How does a small helical protein grip a surface that mixes oily side chains, acidic groups and exposed loop backbone? Nonpolar patches gain from being covered, while charged and polar groups need new partners when they give up water. That is the problem posed by this site on a predicted plasmid maintenance system antidote protein from Neptuniibacter.

Target sequence: MKILNGPPSVGEMIEELYLKPSRLDHSDAAEICQIDETLIGKIISGEEKIGYELAFKLAKGFNTTHSFWLNIQEDFDRADKGGSV

Starting minibinder, 67 residues: SIRAEVGDIQRLLRRAKRLLAEAIASGRATRGQVRLRRRVVASLARFLRLAQAQERAEVRAGLIPPR

Here is the predicted structure of the unmutated complex.
Amino acid sequence: MKILNGPPSVGEMIEELYLKPSRLDHSDAAEICQIDETLIGKIISGEEKIGYELAFKLAKGFNTTHSFWLNIQEDFDRADKGGSV
Amino acid sequence: SIRAEVGDIQRLLRRAKRLLAEAIASGRATRGQVRLRRRVVASLARFLRLAQAQERAEVRAGLIPPR
Repeated sequence: MKILNGPPSVGEMIEELYLKPSRLDHSDAAEICQIDETLIGKIISGEEKIGYELAFKLAKGFNTTHSFWLNIQEDFDRADKGGSV
Repeated sequence: SIRAEVGDIQRLLRRAKRLLAEAIASGRATRGQVRLRRRVVASLARFLRLAQAQERAEVRAGLIPPR
């Protein structure tokens, strides 16, 4: 997460839209999305990129489309790849 | 559907704007926390504009009915 003015990561979106507003932690996110707590932590830190399976789990847990999460990941990766030059 | 996606993003954007306003009004949020919330709002606004453009394109193509 080196981009201070770029698009938020998947993890930043999870934290800012869902966890922090409801004072939920990673254990709660794991239960909501049915994702192992260690894995949800890696997703939030950015150590693990989401693919289709994880995008569907996030979508089901947070009541969004799976494409929403994939678009976030793609947008972040594009900016991180250095497209800002 | 694209219409459901537009609706979802609209709801999230309203929520994100409220959270940003609350952080500013509280006086307890760091500048970094406020900046991140502004980045979230900007990203959702961009996604909304793209989704609305796609919806208009699908209406023009006859793939979904007009509102």

All structures and outcomes here are computed, and none has been tested in the laboratory.

The binder meets the target with two helices. At the start, its first helix contributes L12, R15 and L19, and its second contributes L36, R37, R39, V40, S43, L44, R46 and F47. Each candidate makes a pair of changes to the best design so far and is compared with it.

What happens with L19I in the first helix and R37Y in the second?

Result: Computed binding goes down sharply. Binder I19 rests against target P21 as the leucine did. Y37 still touches target E16, but a neutral ring cannot reproduce the arginine's salt bridge, which seems the likelier cost. Binder R39 also loses its hydrogen bond to the backbone of target I3.

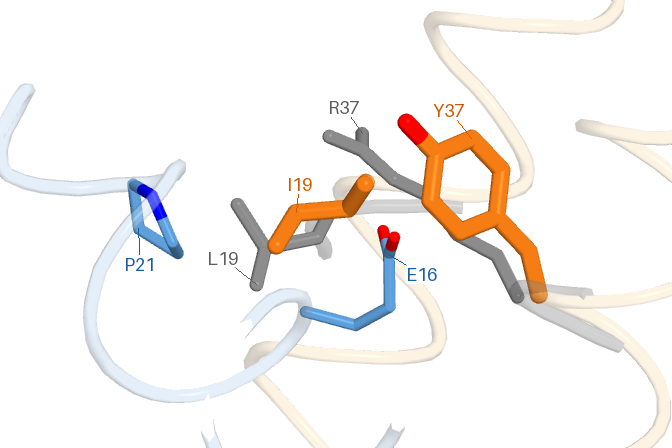
L19I and R37Y beside target E16 and P21, with old side chains gray, new ones orange and target residues blue. The close-ups each come from a single predicted structure, whose polar contacts are dashed; the text counts only contacts that most of the models share.

How do R39K and V40M, neighbors in the second helix, fare?

Result: Predicted binding is greatly reduced. Binder R39 hydrogen-bonds to the target backbone at I3, L4 and G6 and pairs with target E12. Lysine keeps the charge but loses the L4 bond and the salt bridge. M40 covers the same target residues as valine, though binder L44 loses touch with target L17.

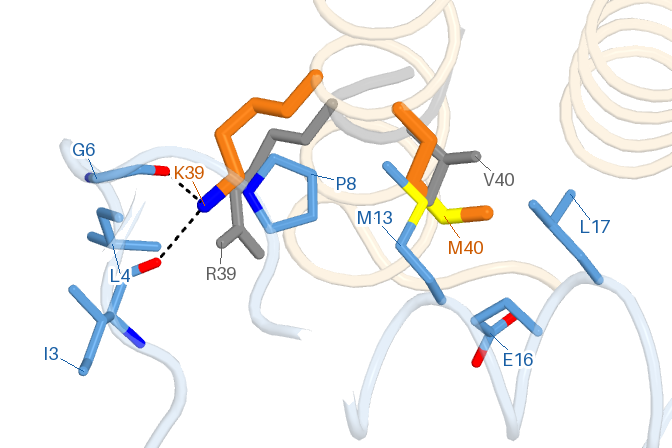
R39K and V40M with target I3, L4, G6, P8, M13, E16 and L17.

What about A16W in the first helix with R46L in the second?

Result: This candidate comes out far behind in the prediction. Tryptophan lies against target E16 and L17, where alanine only grazed L17, but binder R37 loses its salt bridge to E16. L46 gives up the bridge to target D75. The added bulk apparently cannot repay the lost charge pairs.

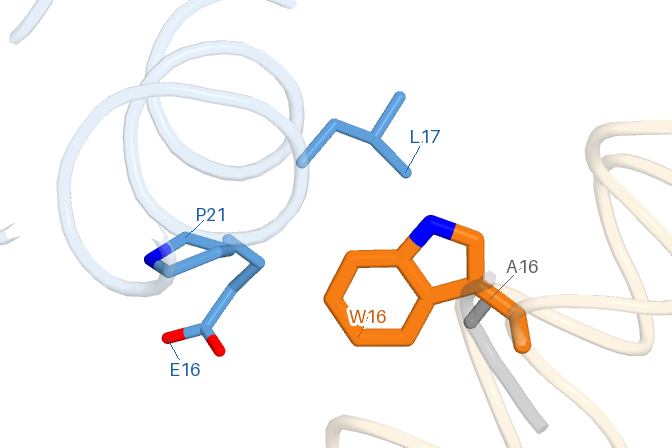
A16W near target E16, L17 and P21.

What do two new arginines, A25R and F47R, do?

Result: Predicted binding is improved, and both changes are carried forward. In the second helix, F47 lay against target N71, I72 and D75. R47 keeps the N71 contact and forms a salt bridge with D75, while binder L44 gains target M13. Position 25, in the first helix, makes no lasting contact either way, so R47 is the more plausible contributor, though it is not tested alone.

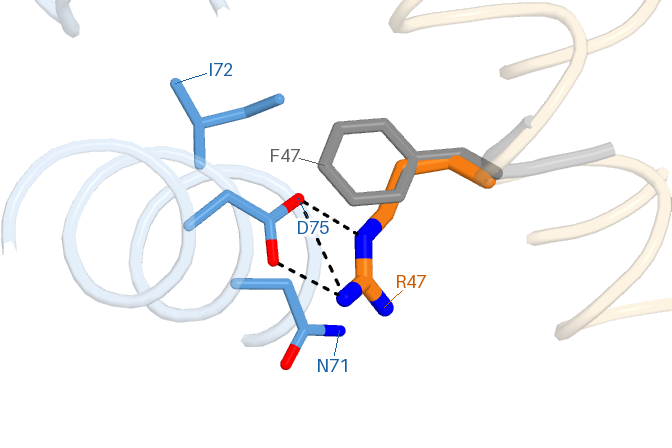
F47R beside target N71, I72 and D75.

How does the first helix respond to D8P and L19I?

Result: The candidate is far less likely to bind, by the model, and cannot be placed reliably on the target. Binder D8 had touched target T64 and hydrogen-bonded to the backbone of T65. Proline cannot make that bond and may distort the helix. L19I, beside target P21, could share the blame.

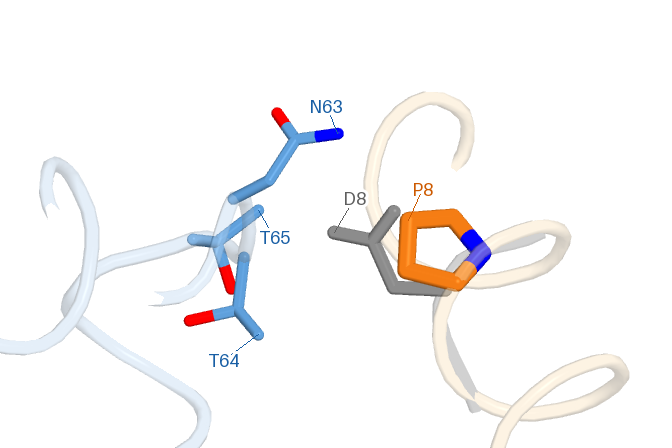
D8P laid onto the earlier design's pose, near target N63, T64 and T65.

What follows from E5D in the first helix and L36I in the second?

Result: Predicted binding is essentially unchanged, and neither change is kept. The shorter acid at binder position 5 moves its hydrogen bond from target S67 to T65. I36 sits against target E12 and E16 just as leucine does, so both changes look like even trades.

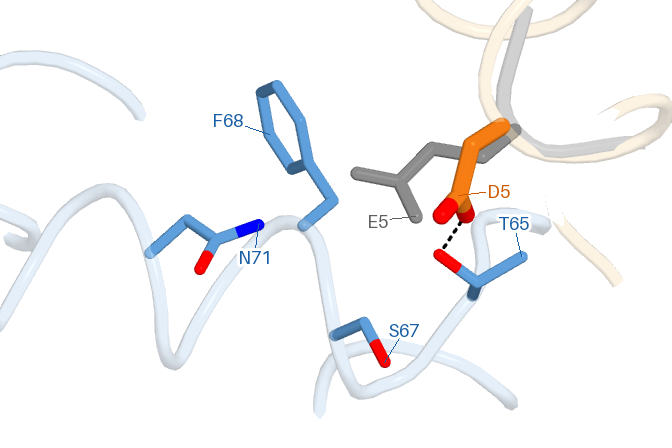
E5D among target T65, S67, F68 and N71.

What if R37E and R39E reverse two charges?

Result: Computed binding drops steeply. Binder E37 puts a negative charge next to target E16, turning a salt bridge into a probable repulsion. E39 retains only a contact with target P8, losing the backbone hydrogen bonds and the pairing with target E12.

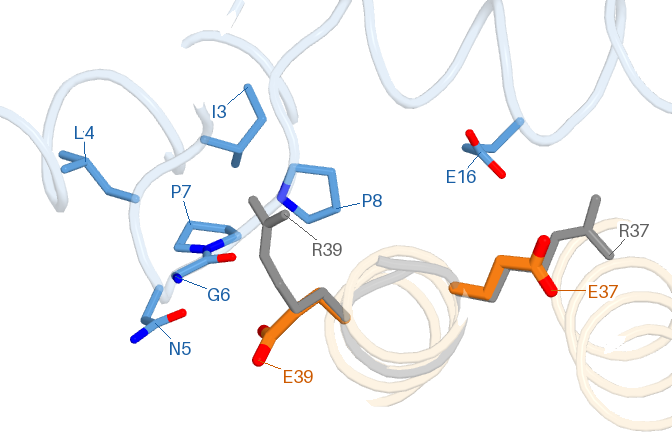
R37E and R39E with target E16 and the loop from I3 to P8.

Where do E5I and R39K leave the design?

Result: It falls well behind in the prediction. Binder I5 touches target S67 but no longer hydrogen-bonds to it. K39 keeps the salt bridge to target E12 this time, yet bonds to the loop backbone only at G6. Charge alone seems a poor substitute for arginine's broad array of hydrogen-bond donors.

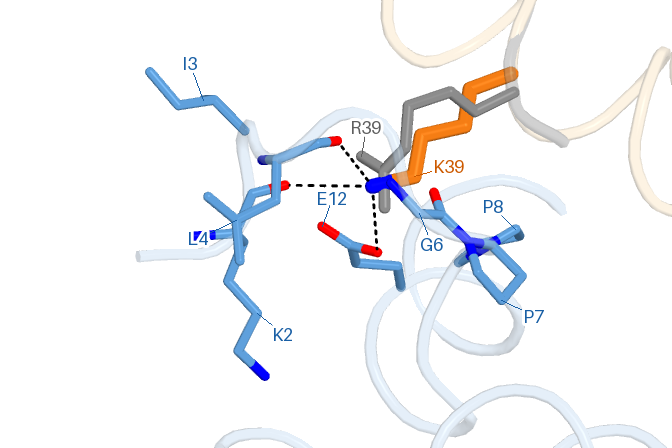
R39K beside target I3, L4, G6, P7, P8 and E12.

How do L36N and R39Y compare?

Result: Predicted binding is much reduced. The small, polar N36 hardly reaches the target, where leucine lay across E12 and E16. Y39 hydrogen-bonds to the target backbone at G6 and P7 but has no charge to offer E12. The salt bridge from binder R37 to target E16 disappears too.

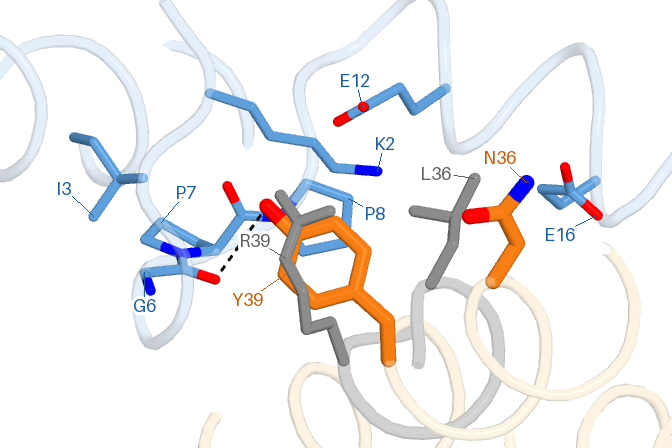
L36N and R39Y near target G6, P7, P8, E12 and E16.

What comes of I9F in the first helix together with R47L?

Result: Computed binding goes up, making this the best design so far. Binder F9 meets target F68 as isoleucine did, now with an aromatic ring. L47 trades the salt bridge for packing against target I72 and D75, and binder D8 gains contact with target F68 and a further hydrogen bond to T65. Better nonpolar fit may outweigh the polar contacts lost, but neither change can claim the credit alone.

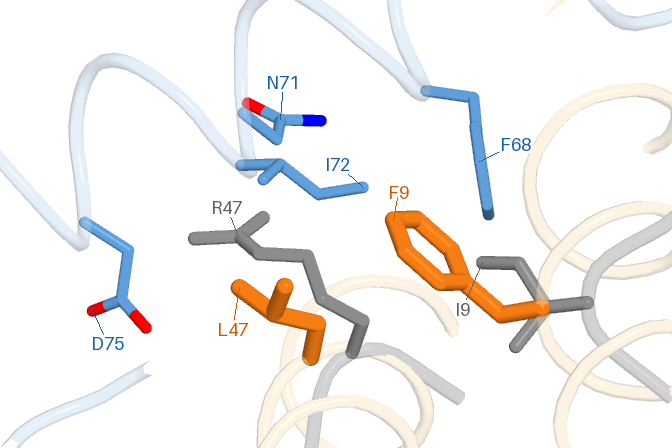
I9F and R47L with target F68, N71, I72 and D75.

What is the effect of R15K and A16E, adjacent in the first helix?

Result: The candidate is less likely to bind, by the model, and the binder shifts on the target. R15 hydrogen-bonded to the backbone of target L17, whereas K15 bonds to that of N63. The new glutamate lies against target F68, probably an uncomfortable place for a charge. Binder E5 loses its contacts with target S67 and N71.

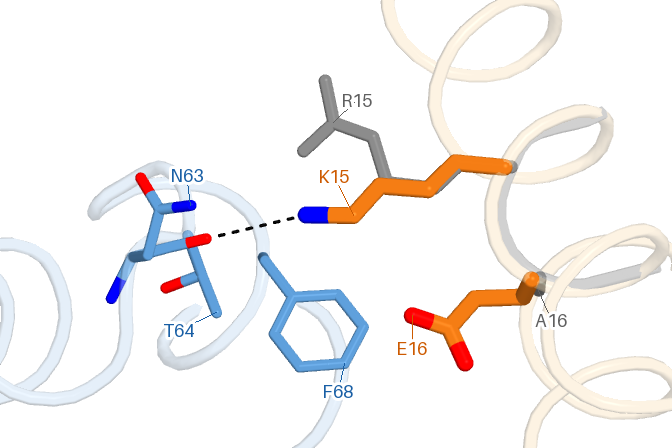
R15K and A16E near target N63, T64 and F68, with the old binder laid onto the new pose.

How does the second helix take S43E and R46M?

Result: Computed binding goes down a long way. Binder E43 keeps serine's contact with target P8 but brings a negative charge close to target D75. Meanwhile M46 abandons the salt bridge to that same aspartate, which thus appears to swap an attractive neighbor for a repulsive one.

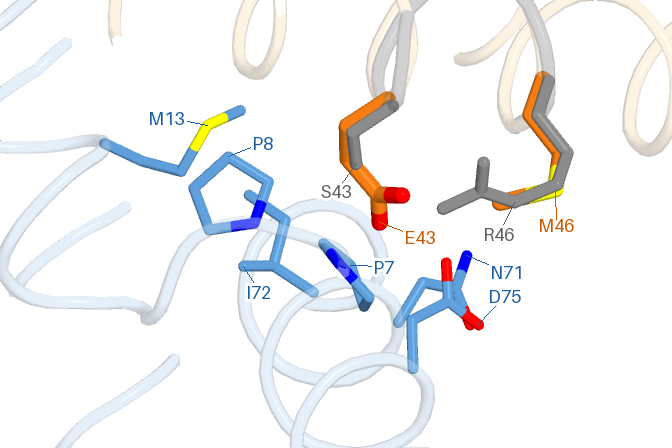
S43E and R46M among target P7, P8, M13, N71, I72 and D75.

What happens when D8Q accompanies R39I?

Result: Predicted binding is strongly reduced. Binder Q8 keeps the bond to the backbone of target T65, but loses the other T65 bond and the F68 contact. I39 nestles against target L4, P7 and P8, yet a hydrocarbon side chain can neither hydrogen-bond to G6 nor pair with E12.

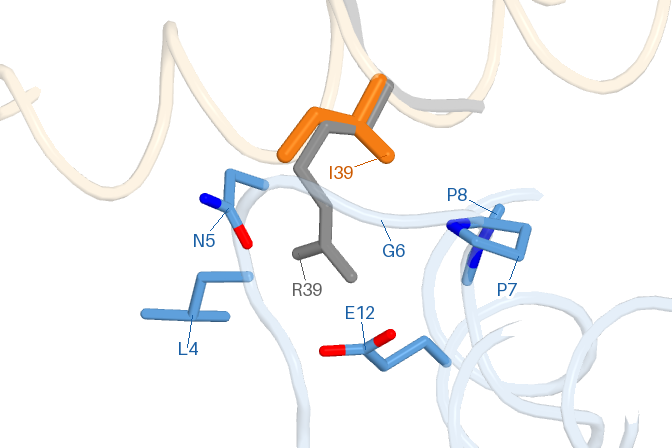
R39I with target E12 and the loop from L4 to P8.

What do the rings introduced by R37H and S43F do?

Result: The model finds this candidate much less likely to bind and gives it no dependable position. Histidine is shorter than arginine and mostly neutral, so it is an unlikely partner for target E16. Phenylalanine may also be too large for serine's place beside target P8.

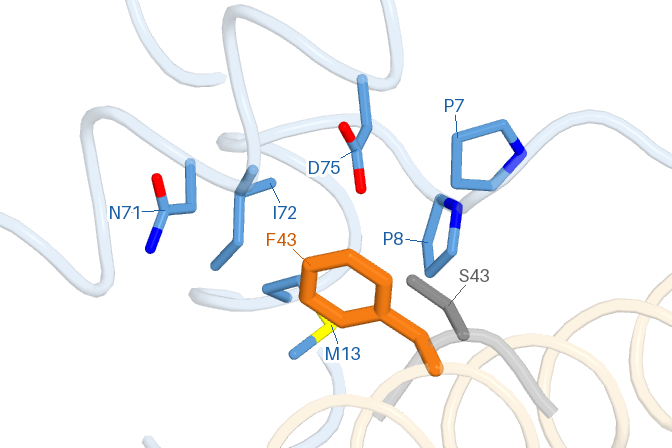
S43F near target P7, P8, M13, N71, I72 and D75.

How do the nonpolar changes L36F and L47V fare?

Result: They come out far behind in the prediction. Binder F36 touches target E12 and E16 as leucine does, while the shorter V47 keeps target D75 and loses I72. Such modest differences in contact do not explain the size of the drop.

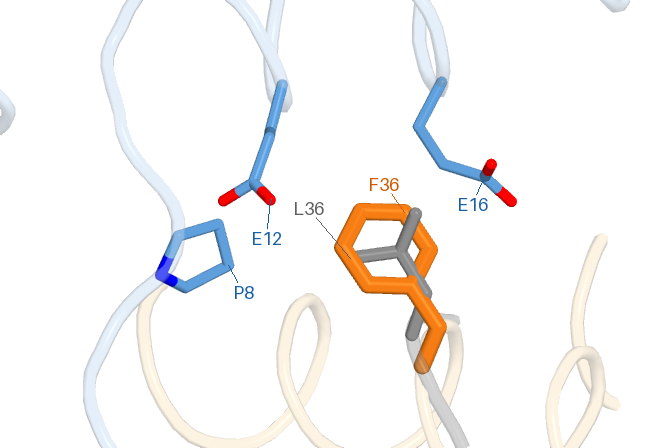
L36F beside target P8, E12 and E16.

What about two tyrosines in the second helix, R38Y and L47Y?

Result: Computed binding falls sharply. Binder position 38 has no persistent target contact before or after. Y47 gains a hydrogen bond to target D75 but leaves I72, and binder D8, L12 and S43 lose contact with target F68, L17 and P8, respectively. The larger ring may unsettle the wider fit.

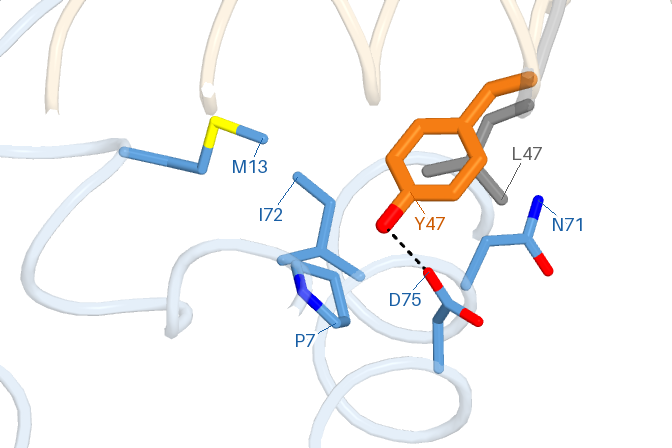
L47Y with target P7, M13, N71, I72 and D75.

What follows from F9V and V40D?

Result: Predicted binding is heavily reduced, and no trustworthy arrangement of the complex emerges. Binder V40 had been tucked among target P8, M13, E16 and L17. An aspartate there would probably bury a charge in oily surroundings beside another acid. V9 also offers target F68 less surface.

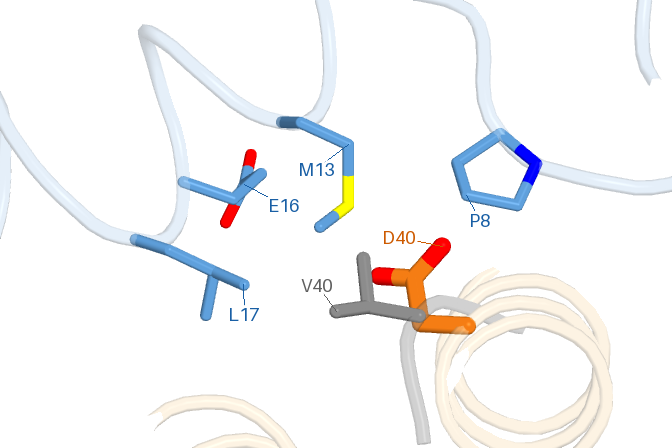
V40D among target P8, M13, E16 and L17.

Where do E5P and L36M lead?

Result: The candidate is far less likely to bind, by the model, and its placement is uncertain. Proline removes the group with which binder E5 hydrogen-bonds to target N71 and may disturb the first helix. Methionine is a milder change, facing target E12 and E16, but its share cannot be separated.

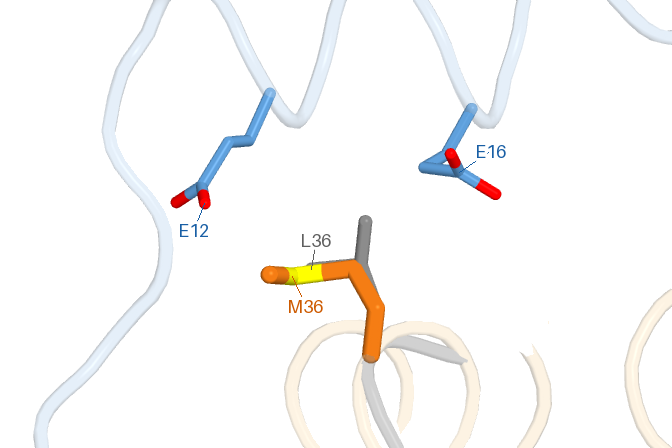
L36M laid onto the earlier design's pose, beside target E12 and E16.

What is the effect of R37S and L44G in the second helix?

Result: Computed binding goes down. Neither new residue holds a contact with the target. S37 forfeits the salt bridge to target E16, and G44 removes the side chain that covered target M13, L17 and F68. Glycine may loosen the helix as well.

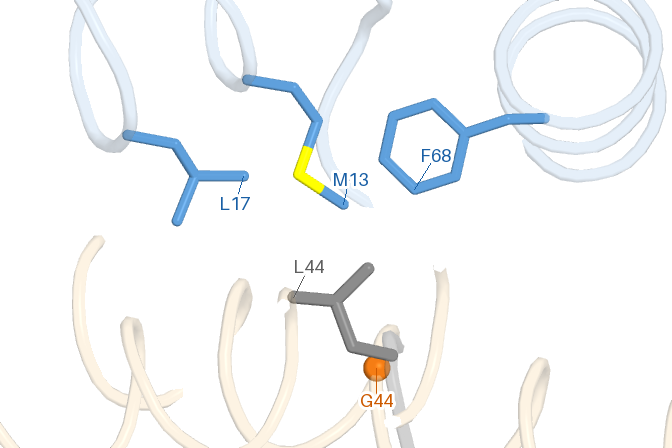
L44G near target M13, L17 and F68.

The best design overall is the candidate made with I9F and R47L. It differs from the start by I9F, A25R and F47L, comes out far ahead of it in the prediction, and has a confidently modelled interface.

Final sequence: SIRAEVGDFQRLLRRAKRLLAEAIRSGRATRGQVRLRRRVVASLARLLRLAQAQERAEVRAGLIPPR

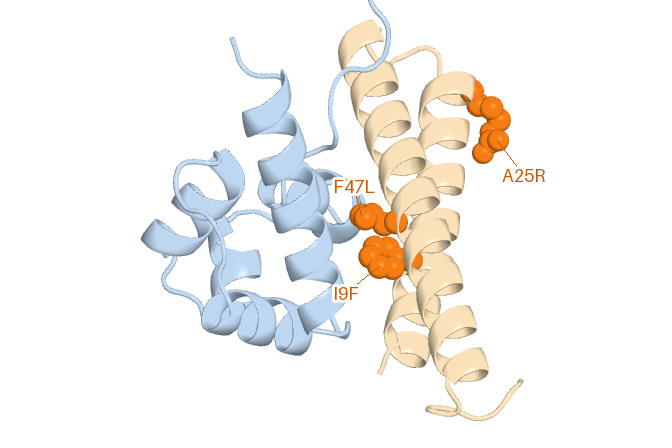
The final complex, with the target pale blue, the binder pale orange and side chains that differ from the start as orange spheres.

The predictions favor a nonpolar center bordered by arginines, though paired changes make each position's role an inference. Binder L12, V40 and L44 together cover the target patch around M13, L17 and F68. Phenylalanine at binder position 9 with leucine at 47 is the best combination seen against target F68 and I72. Position 36 suits leucine or isoleucine, and 43 seems to need something small, such as serine.

Around that center, the model prefers binder R37, R39 and R46, facing target E16, E12 and D75, respectively. R39 combines charge pairing with hydrogen bonding to the target's loop backbone, and every candidate replacing it, even with lysine, falls far behind in the prediction. In the first helix, binder E5, D8, R11 and R15 supply hydrogen bonds to target N71, T65, N63 and L17.

The predictions argue against acids at binder positions 37, 39, 40 and 43, prolines in the first helix, aromatic rings at 36, 37, 39 and 43, and stripping the side chain from 44. They favor refining the nonpolar fit while keeping a positive partner for each of the target's acids at this site.